The site on this target, an MmyB-like transcription regulator ligand binding domain-containing protein from Actinomycetes, poses a mixed chemical problem. Tryptophans, prolines and aliphatic side chains offer nonpolar surface, but they lie among charges and backbone groups that need water or a polar partner. All structures here are modeled, so read every effect on binding as a prediction.

Target: MNPFGPRAFQLVLLRRMADHQPELVEEARRELGASAGEMREANRRWQAIVRSPRARGSLARYRSVLGEPESTDRRRIGDLECDALRWRVPLWPDLRFEVLAGPGGAVWNEWLVRAPGAPGPELRTADDLRPWCCTVDEVAAAFAPVRPMEGTAPTRWRLAFEVPDGRSCVAEFTWGLLQRVAYAS

Starting minibinder: NEDEREELIDELKEAIDQYRFFERLRKELESNPNKDPKDNVELVNASFIKYKLWPAIIELIKAIIKL

Backbone model:
Amino acid sequence: MNPFGPRAFQLVLLRRMADHQPELVEEARRELGASAGEMREANRRWQAIVRSPRARGSLARYRSVLGEPESTDRRRIGDLECDALRWRVPLWPDLRFEVLAGPGGAVWNEWLVRAPGAPGPELRTADDLRPWCCTVDEVAAAFAPVRPMEGTAPTRWRLAFEVPDGRSCVAEFTWGLLQRVAYAS
Amino acid sequence: NEDEREELIDELKEAIDQYRFFERLRKELESNPNKDPKDNVELVNASFIKYKLWPAIIELIKAIIKL
């Protein structure tokens, strides 16, 4: 039995994406050398860890599973300060798993972001919006105006916007990674 | 117990203050007609932090009531 650590956490990330991208998830799971049962167990163990509603200890849970972050930066959102902690994710070498930690170790956000210095995708048209190609912050920076929408579950996010050909769309993200885009008819 | 209840109440107050802050920020960013890409990303942050805080507030209230 493998300890619950960074490899298992990658399975947790993948498990949440299986509804949208079952084939990509299966490929990535096999790349990690994990069975479907291992992925199911990793998700179960993570759900047990995050069950508490307490803000206190939320950041510590990520540190206990992921170890020391690769980097920590002080960030300002509006007038509030927070820490942005980032870890490598071997499945996505050009991305990082980022946690924004507010006062008392409260986790304000948990998402995949582009690694510092890594070239992001050029996002100009609908054809550029392919599964797993970009992150929610990259889409928000590339298209204007964006309208954030509440997702259907924790760690799921939606943005509404228009692409240059005039179509309205809703992009869906899991852990901040693009899963699919639905266009209005 | 009383100590646990007081700690949960303090966390609840802090979560509500944070929720109000991010809702105000969201409104300010949405009302700005000349947003640049940085403002769009900040709007996304404020909105999604707010979305995360609301269920946490509800669960804290439930936990306090059970004590």

Each round edits the parent, the best binder so far. Edited positions always belong to the binder.

## Round 1: positions 18 and 48

Our model suggests that p.Gln18Gly with p.Phe48Ile severely hinders recognition, leaving no reliable pose. In the parent, Gln18 on helix 1 hydrogen-bonds to target Trp108, while Phe48 on helix 2 lies against target Val136, Pro148, Trp157 and Leu159. Glycine removes a side chain and can loosen a helix, but either edit could be responsible.

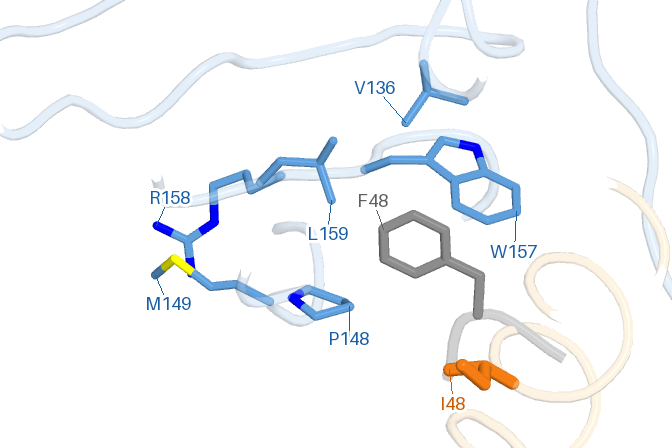
p.Phe48Ile overlaid on the parent's pose near target Val136, Pro148, Trp157 and Leu159, with the old side chain gray, the new orange and the target blue. Here and below, any dashes link polar atoms that lie close in one sampled model; some don't hold up in repeat predictions, and the text doesn't count them.

## Round 2: positions 40 and 45

Together, p.Asn40Phe and p.Asn45Arg are expected to weaken binding greatly. The parent's Asn40 hydrogen-bonds to the backbone of target Ala140, and its Asn45 rests against target Trp111. The variant has no dependable placement, perhaps because both replacements are too bulky.

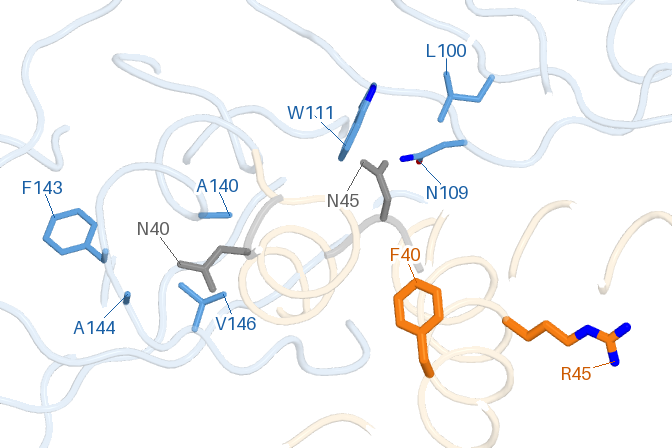
p.Asn40Phe and p.Asn45Arg overlaid on the parent's pose near target Trp111, Ala140 and Val146.

## Round 3: positions 22 and 47

With p.Phe22Ile and p.Ser47His included, the binder is predicted to underperform the parent. Phe22 spans target Ile77, Leu80 and Trp108, whereas Ile22 reaches only Leu80. His47 keeps serine's contact with target Pro148 and adds a hydrogen bond to the target's Met149 backbone, apparently too little to offset the lost ring.

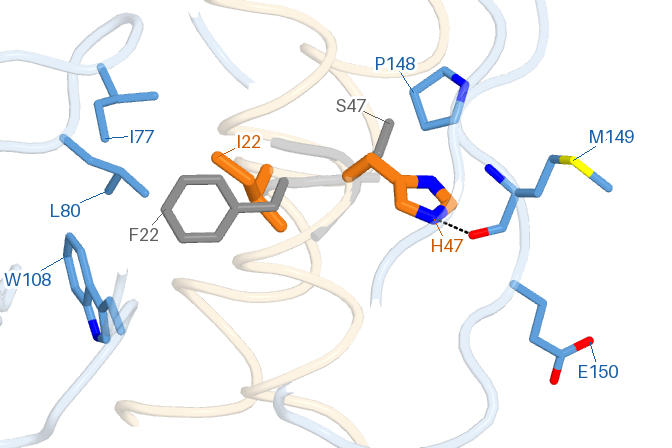
p.Phe22Ile and p.Ser47His with target Ile77, Leu80, Trp108, Pro148 and Met149.

## Round 4: positions 25 and 59

If p.Leu25Gly and p.Glu59Gln go ahead, the parent is predicted to be the better binder. Glycine gives up leucine's nonpolar cover of target Ile77 and Gly78, and Gln59 only grazes target Pro53, which glutamate rested against. Binder Glu42 also loses its hydrogen bond to the target's Gly78 backbone.

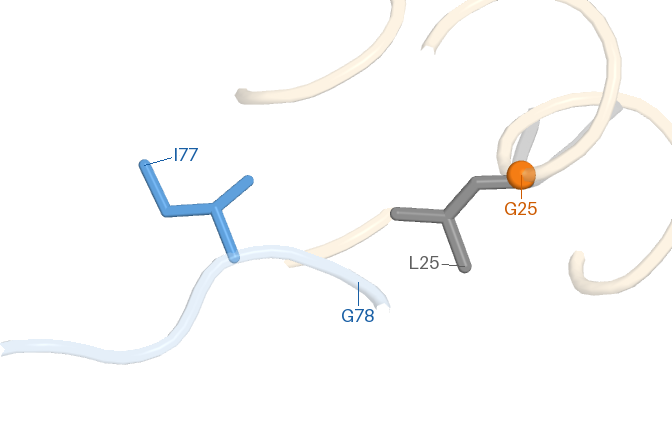
p.Leu25Gly beside target Ile77 and Gly78.

## Round 5: positions 8 and 11

Our model suggests that p.Leu8Phe with p.Glu11Asp strongly hinders recognition, and it cannot place the binder with confidence. Both original residues lean on target Arg54. Glu11 also forms a salt bridge with it and hydrogen-bonds to the backbone of target Ala55 and Arg56. Aspartate keeps the charge but may lack the reach, and phenylalanine may crowd the spot.

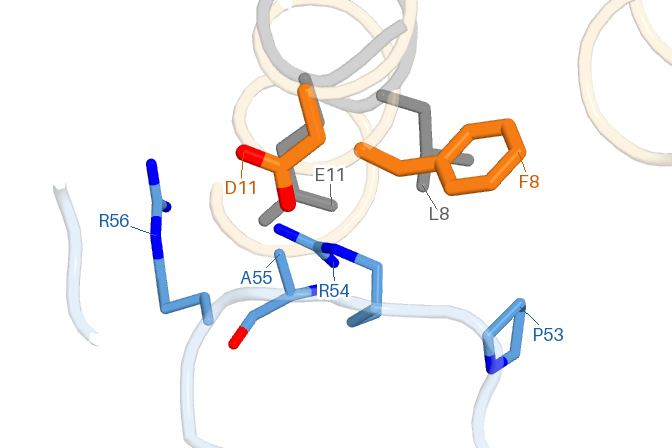
p.Leu8Phe and p.Glu11Asp overlaid on the parent's pose near target Arg54, Ala55 and Arg56.

## Round 6: positions 40 and 48

Combining p.Asn40Trp and p.Phe48Lys is expected to weaken binding sharply, with no trustworthy pose. A large ring again replaces Asn40 beside target Ala140. Lysine would bring a charge into the nonpolar patch that Phe48 covers, where shedding water is probably costly.

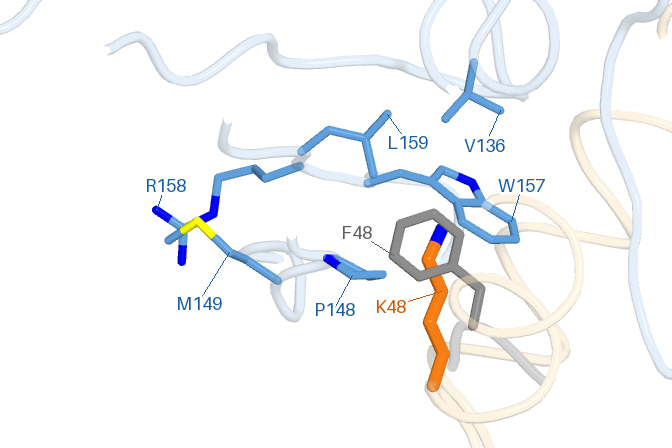
p.Phe48Lys overlaid on the parent's pose near target Val136, Pro148, Trp157 and Leu159.

## Round 7: positions 18 and 41

With p.Gln18Met and p.Val41His included, the binder should track the parent closely in predicted binding. Met18 loses the hydrogen bond to target Trp108 but lies against both that ring and target Leu80. His41 trades valine's packing with target Asp137, Ala140 and Ala141 for a hydrogen bond to Asp137. These exchanges may cancel, and the parent stays.

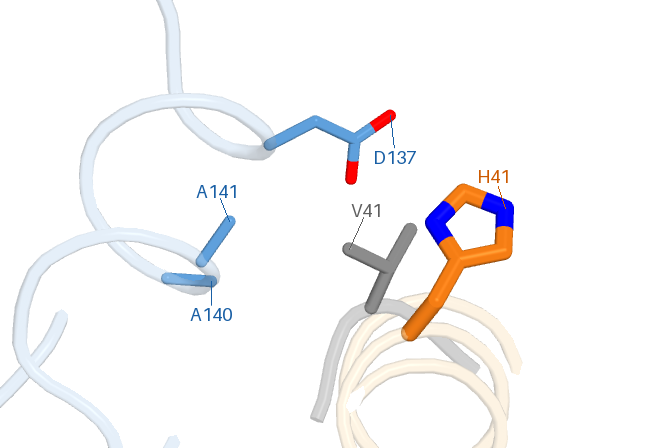
p.Val41His with target Asp137, Ala140 and Ala141.

## Round 8: positions 11 and 49

If p.Glu11Ile and p.Ile49Val go ahead, the parent is predicted to be much the better binder. No credible pose emerges. An isoleucine side chain cannot make Glu11's salt bridge or hydrogen bonds to the target's Arg54 to Arg56 stretch, and valine offers target Trp108 less surface than Ile49 does.

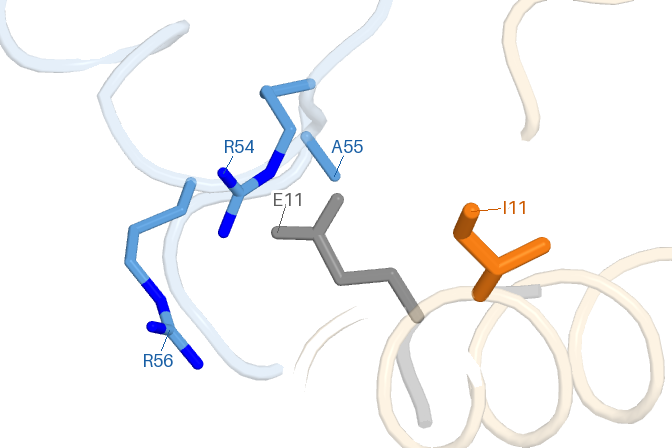
p.Glu11Ile overlaid on the parent's pose near target Arg54, Ala55 and Arg56.

## Round 9: positions 42 and 45

Our model suggests that p.Glu42Asp with p.Asn45Asp greatly hinders recognition, leaving the pose unresolved. Shortening Glu42 may put the backbone of target Gly78 out of hydrogen-bonding range. Asp45 keeps asparagine's size but would set a charge against target Trp111.

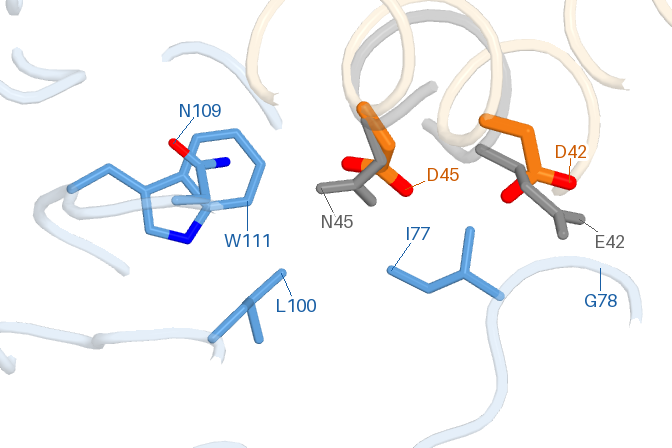
p.Glu42Asp and p.Asn45Asp overlaid on the parent's pose near target Gly78 and Trp111.

## Round 10: positions 47 and 51

The pair p.Ser47Ile and p.Tyr51Arg is expected to weaken binding substantially. Ile47 loses serine's contact with target Pro148. Tyr51 hydrogen-bonds to that proline's backbone and lies along target Met149 and Glu150, whereas Arg51 merely brushes target Trp157. The binder shifts, and its Leu8 and Glu11 lose their hold on target Arg54.

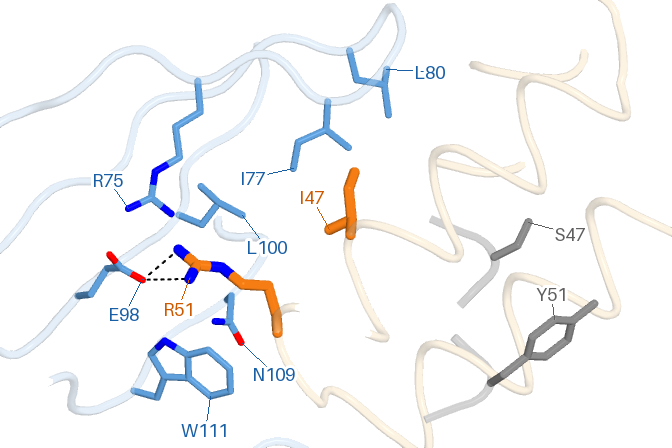
p.Ser47Ile and p.Tyr51Arg, with the parent overlaid on the new pose, near target Leu100, Asn109 and Trp111.

## Round 11: positions 59 and 63

With p.Glu59Gln and p.Ala63Thr included, the binder is predicted to perform about like the parent, which stays. Neither new residue holds target Pro53, which Glu59 contacts and Ala63 skims. That contact seems dispensable, pointing to p.Leu25Gly as the likelier liability in round 4.

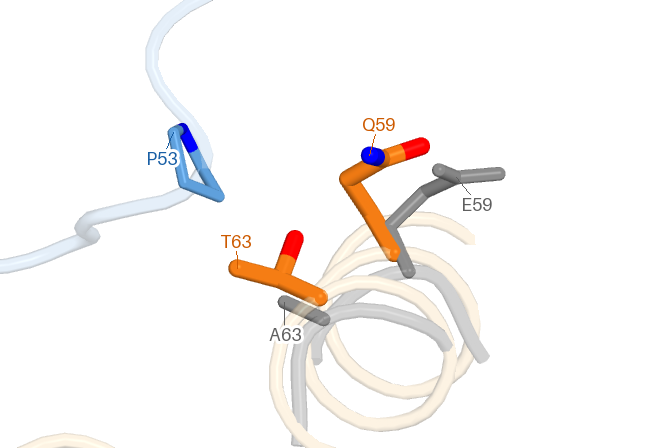
p.Glu59Gln and p.Ala63Thr near target Pro53.

## Round 12: positions 41 and 43

If p.Val41Tyr and p.Leu43Asn go ahead, the parent is predicted to bind far better. Tyr41 loses valine's contacts with target Ala140 and Ala141 and hardly meets target Asp137. Asn43 abandons leucine's contact with target Pro148. The pose moves, possibly because tyrosine is too large or because the proline needs its nonpolar partner.

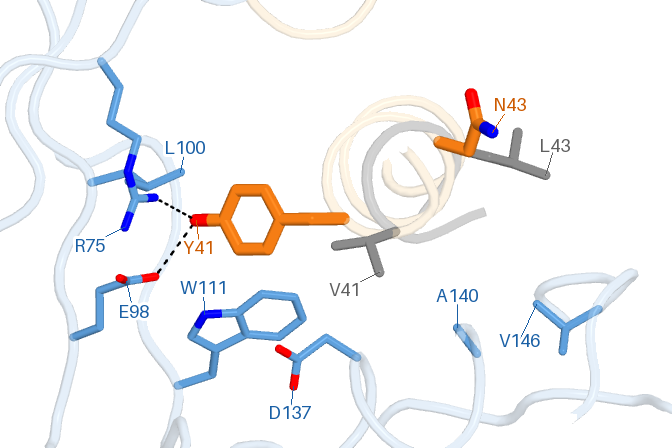
p.Val41Tyr and p.Leu43Asn with target Asp137, Ala140 and Val146.

## Round 13: positions 52 and 60

Our model suggests that p.Lys52Tyr with p.Leu60Phe severely hinders recognition, and no pose is convincing. Lys52 lies along target Val107 and Trp108 and forms a salt bridge with target Glu110, which tyrosine cannot replace. Leu60 scarcely reaches target Pro53, so the lost charge is the more obvious suspect.

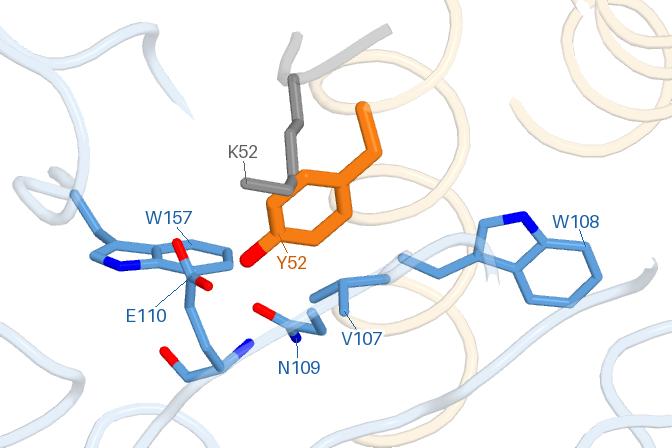
p.Lys52Tyr overlaid on the parent's pose near target Val107, Trp108 and Glu110.

## Round 14: positions 14 and 48

Together, p.Glu14Gln and p.Phe48Val are expected to improve binding. Glu14 has no lasting target contact, and Gln14 just reaches target Pro103. Val48 keeps target Trp157 and gains Trp111, while giving up Val136, Pro148 and Leu159. Binder Lys52 picks up target Asn109, though binder Glu11 and Asn40 each lose a backbone hydrogen bond.

Valine may seat the helix differently, or removing a charge at 14 may help. The contacts do not explain why the similar Ile48 fares so differently in round 1, although it comes with Gly18 there. Both edits carry into the new parent.

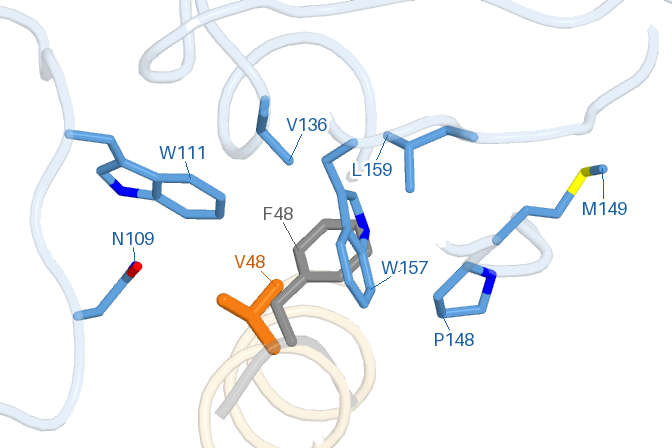
p.Phe48Val with target Trp111, Val136, Pro148, Trp157 and Leu159.

## Round 15: positions 18 and 49

With p.Gln18Leu and p.Ile49Glu included, the binder is predicted to fall far below the new parent and lacks a reliable pose. Both original residues touch target Trp108. Leucine cannot hydrogen-bond to it, but Met18 loses that bond too and is tolerated. Replacing nonpolar Ile49 with a charge may therefore matter more.

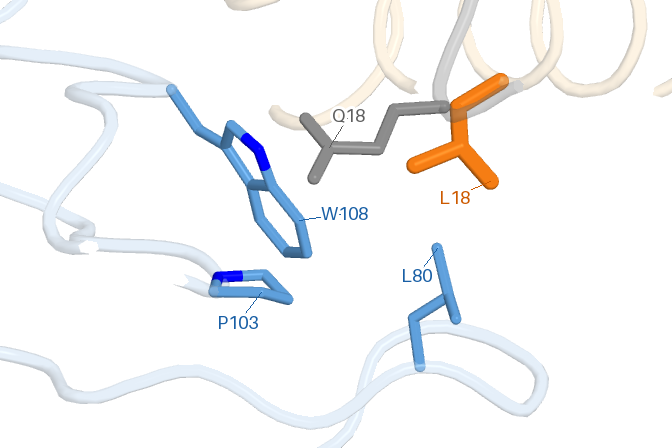
p.Gln18Leu overlaid on the parent's pose near target Leu80, Pro103 and Trp108.

## Round 16: positions 18 and 21

If p.Gln18Asp and p.Phe21Tyr go ahead, the parent is predicted to be outperformed. Asp18 stays against target Trp108 without glutamine's hydrogen bond. Tyr21 keeps phenylalanine's contacts with target Gly78, Asp79 and Leu80 and adds a hydrogen bond to the Asp79 backbone. That bond plausibly helps, though neither edit is tested alone. Both are kept.

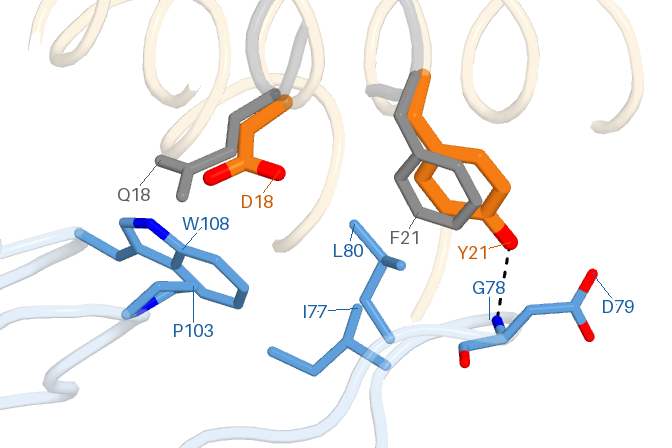
p.Gln18Asp and p.Phe21Tyr with target Gly78, Asp79, Leu80 and Trp108.

## What the predictions favor

The best design carries p.Glu14Gln, p.Gln18Asp, p.Phe21Tyr and p.Phe48Val. It has a confidently modeled interface and is predicted to bind better than the start.

Final sequence: NEDEREELIDELKQAIDDYRYFERLRKELESNPNKDPKDNVELVNASVIKYKLWPAIIELIKAIIKL

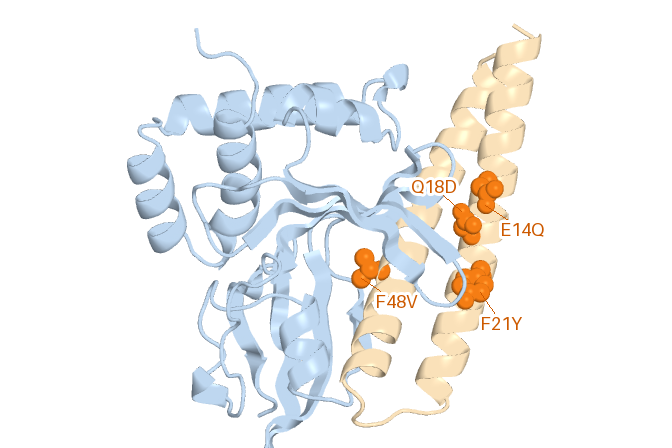
The final complex, with the target pale blue, the binder pale orange and side chains that differ from the start as orange spheres.

Because the edits come in pairs, each preference is an inference. On binder helix 1, the predictions favor Tyr21, Phe22 and Leu25 covering the target's Ile77 to Leu80 stretch, with tyrosine also bonding to its backbone. Glu11 supplies a long acidic side chain for the target's arginines, ultimately Arg56. Neutral Gln14 suits target Pro103, and position 18 touches target Trp108 without needing a hydrogen bond.

On binder helix 2, they favor nonpolar Leu43, Val48 and Ile49 against target Pro148 and the tryptophans, Tyr51 along target Glu150, and compact residues at 40, 41 and 45. Glu42 reaching the target's Gly78 backbone and Lys52 pairing with target Glu110 provide polar anchors.

They disfavor large rings at binder position 40, tyrosine at 41, charges at 45, 48 or 49, glycine at 18 or 25, and shortening Glu11 or Glu42.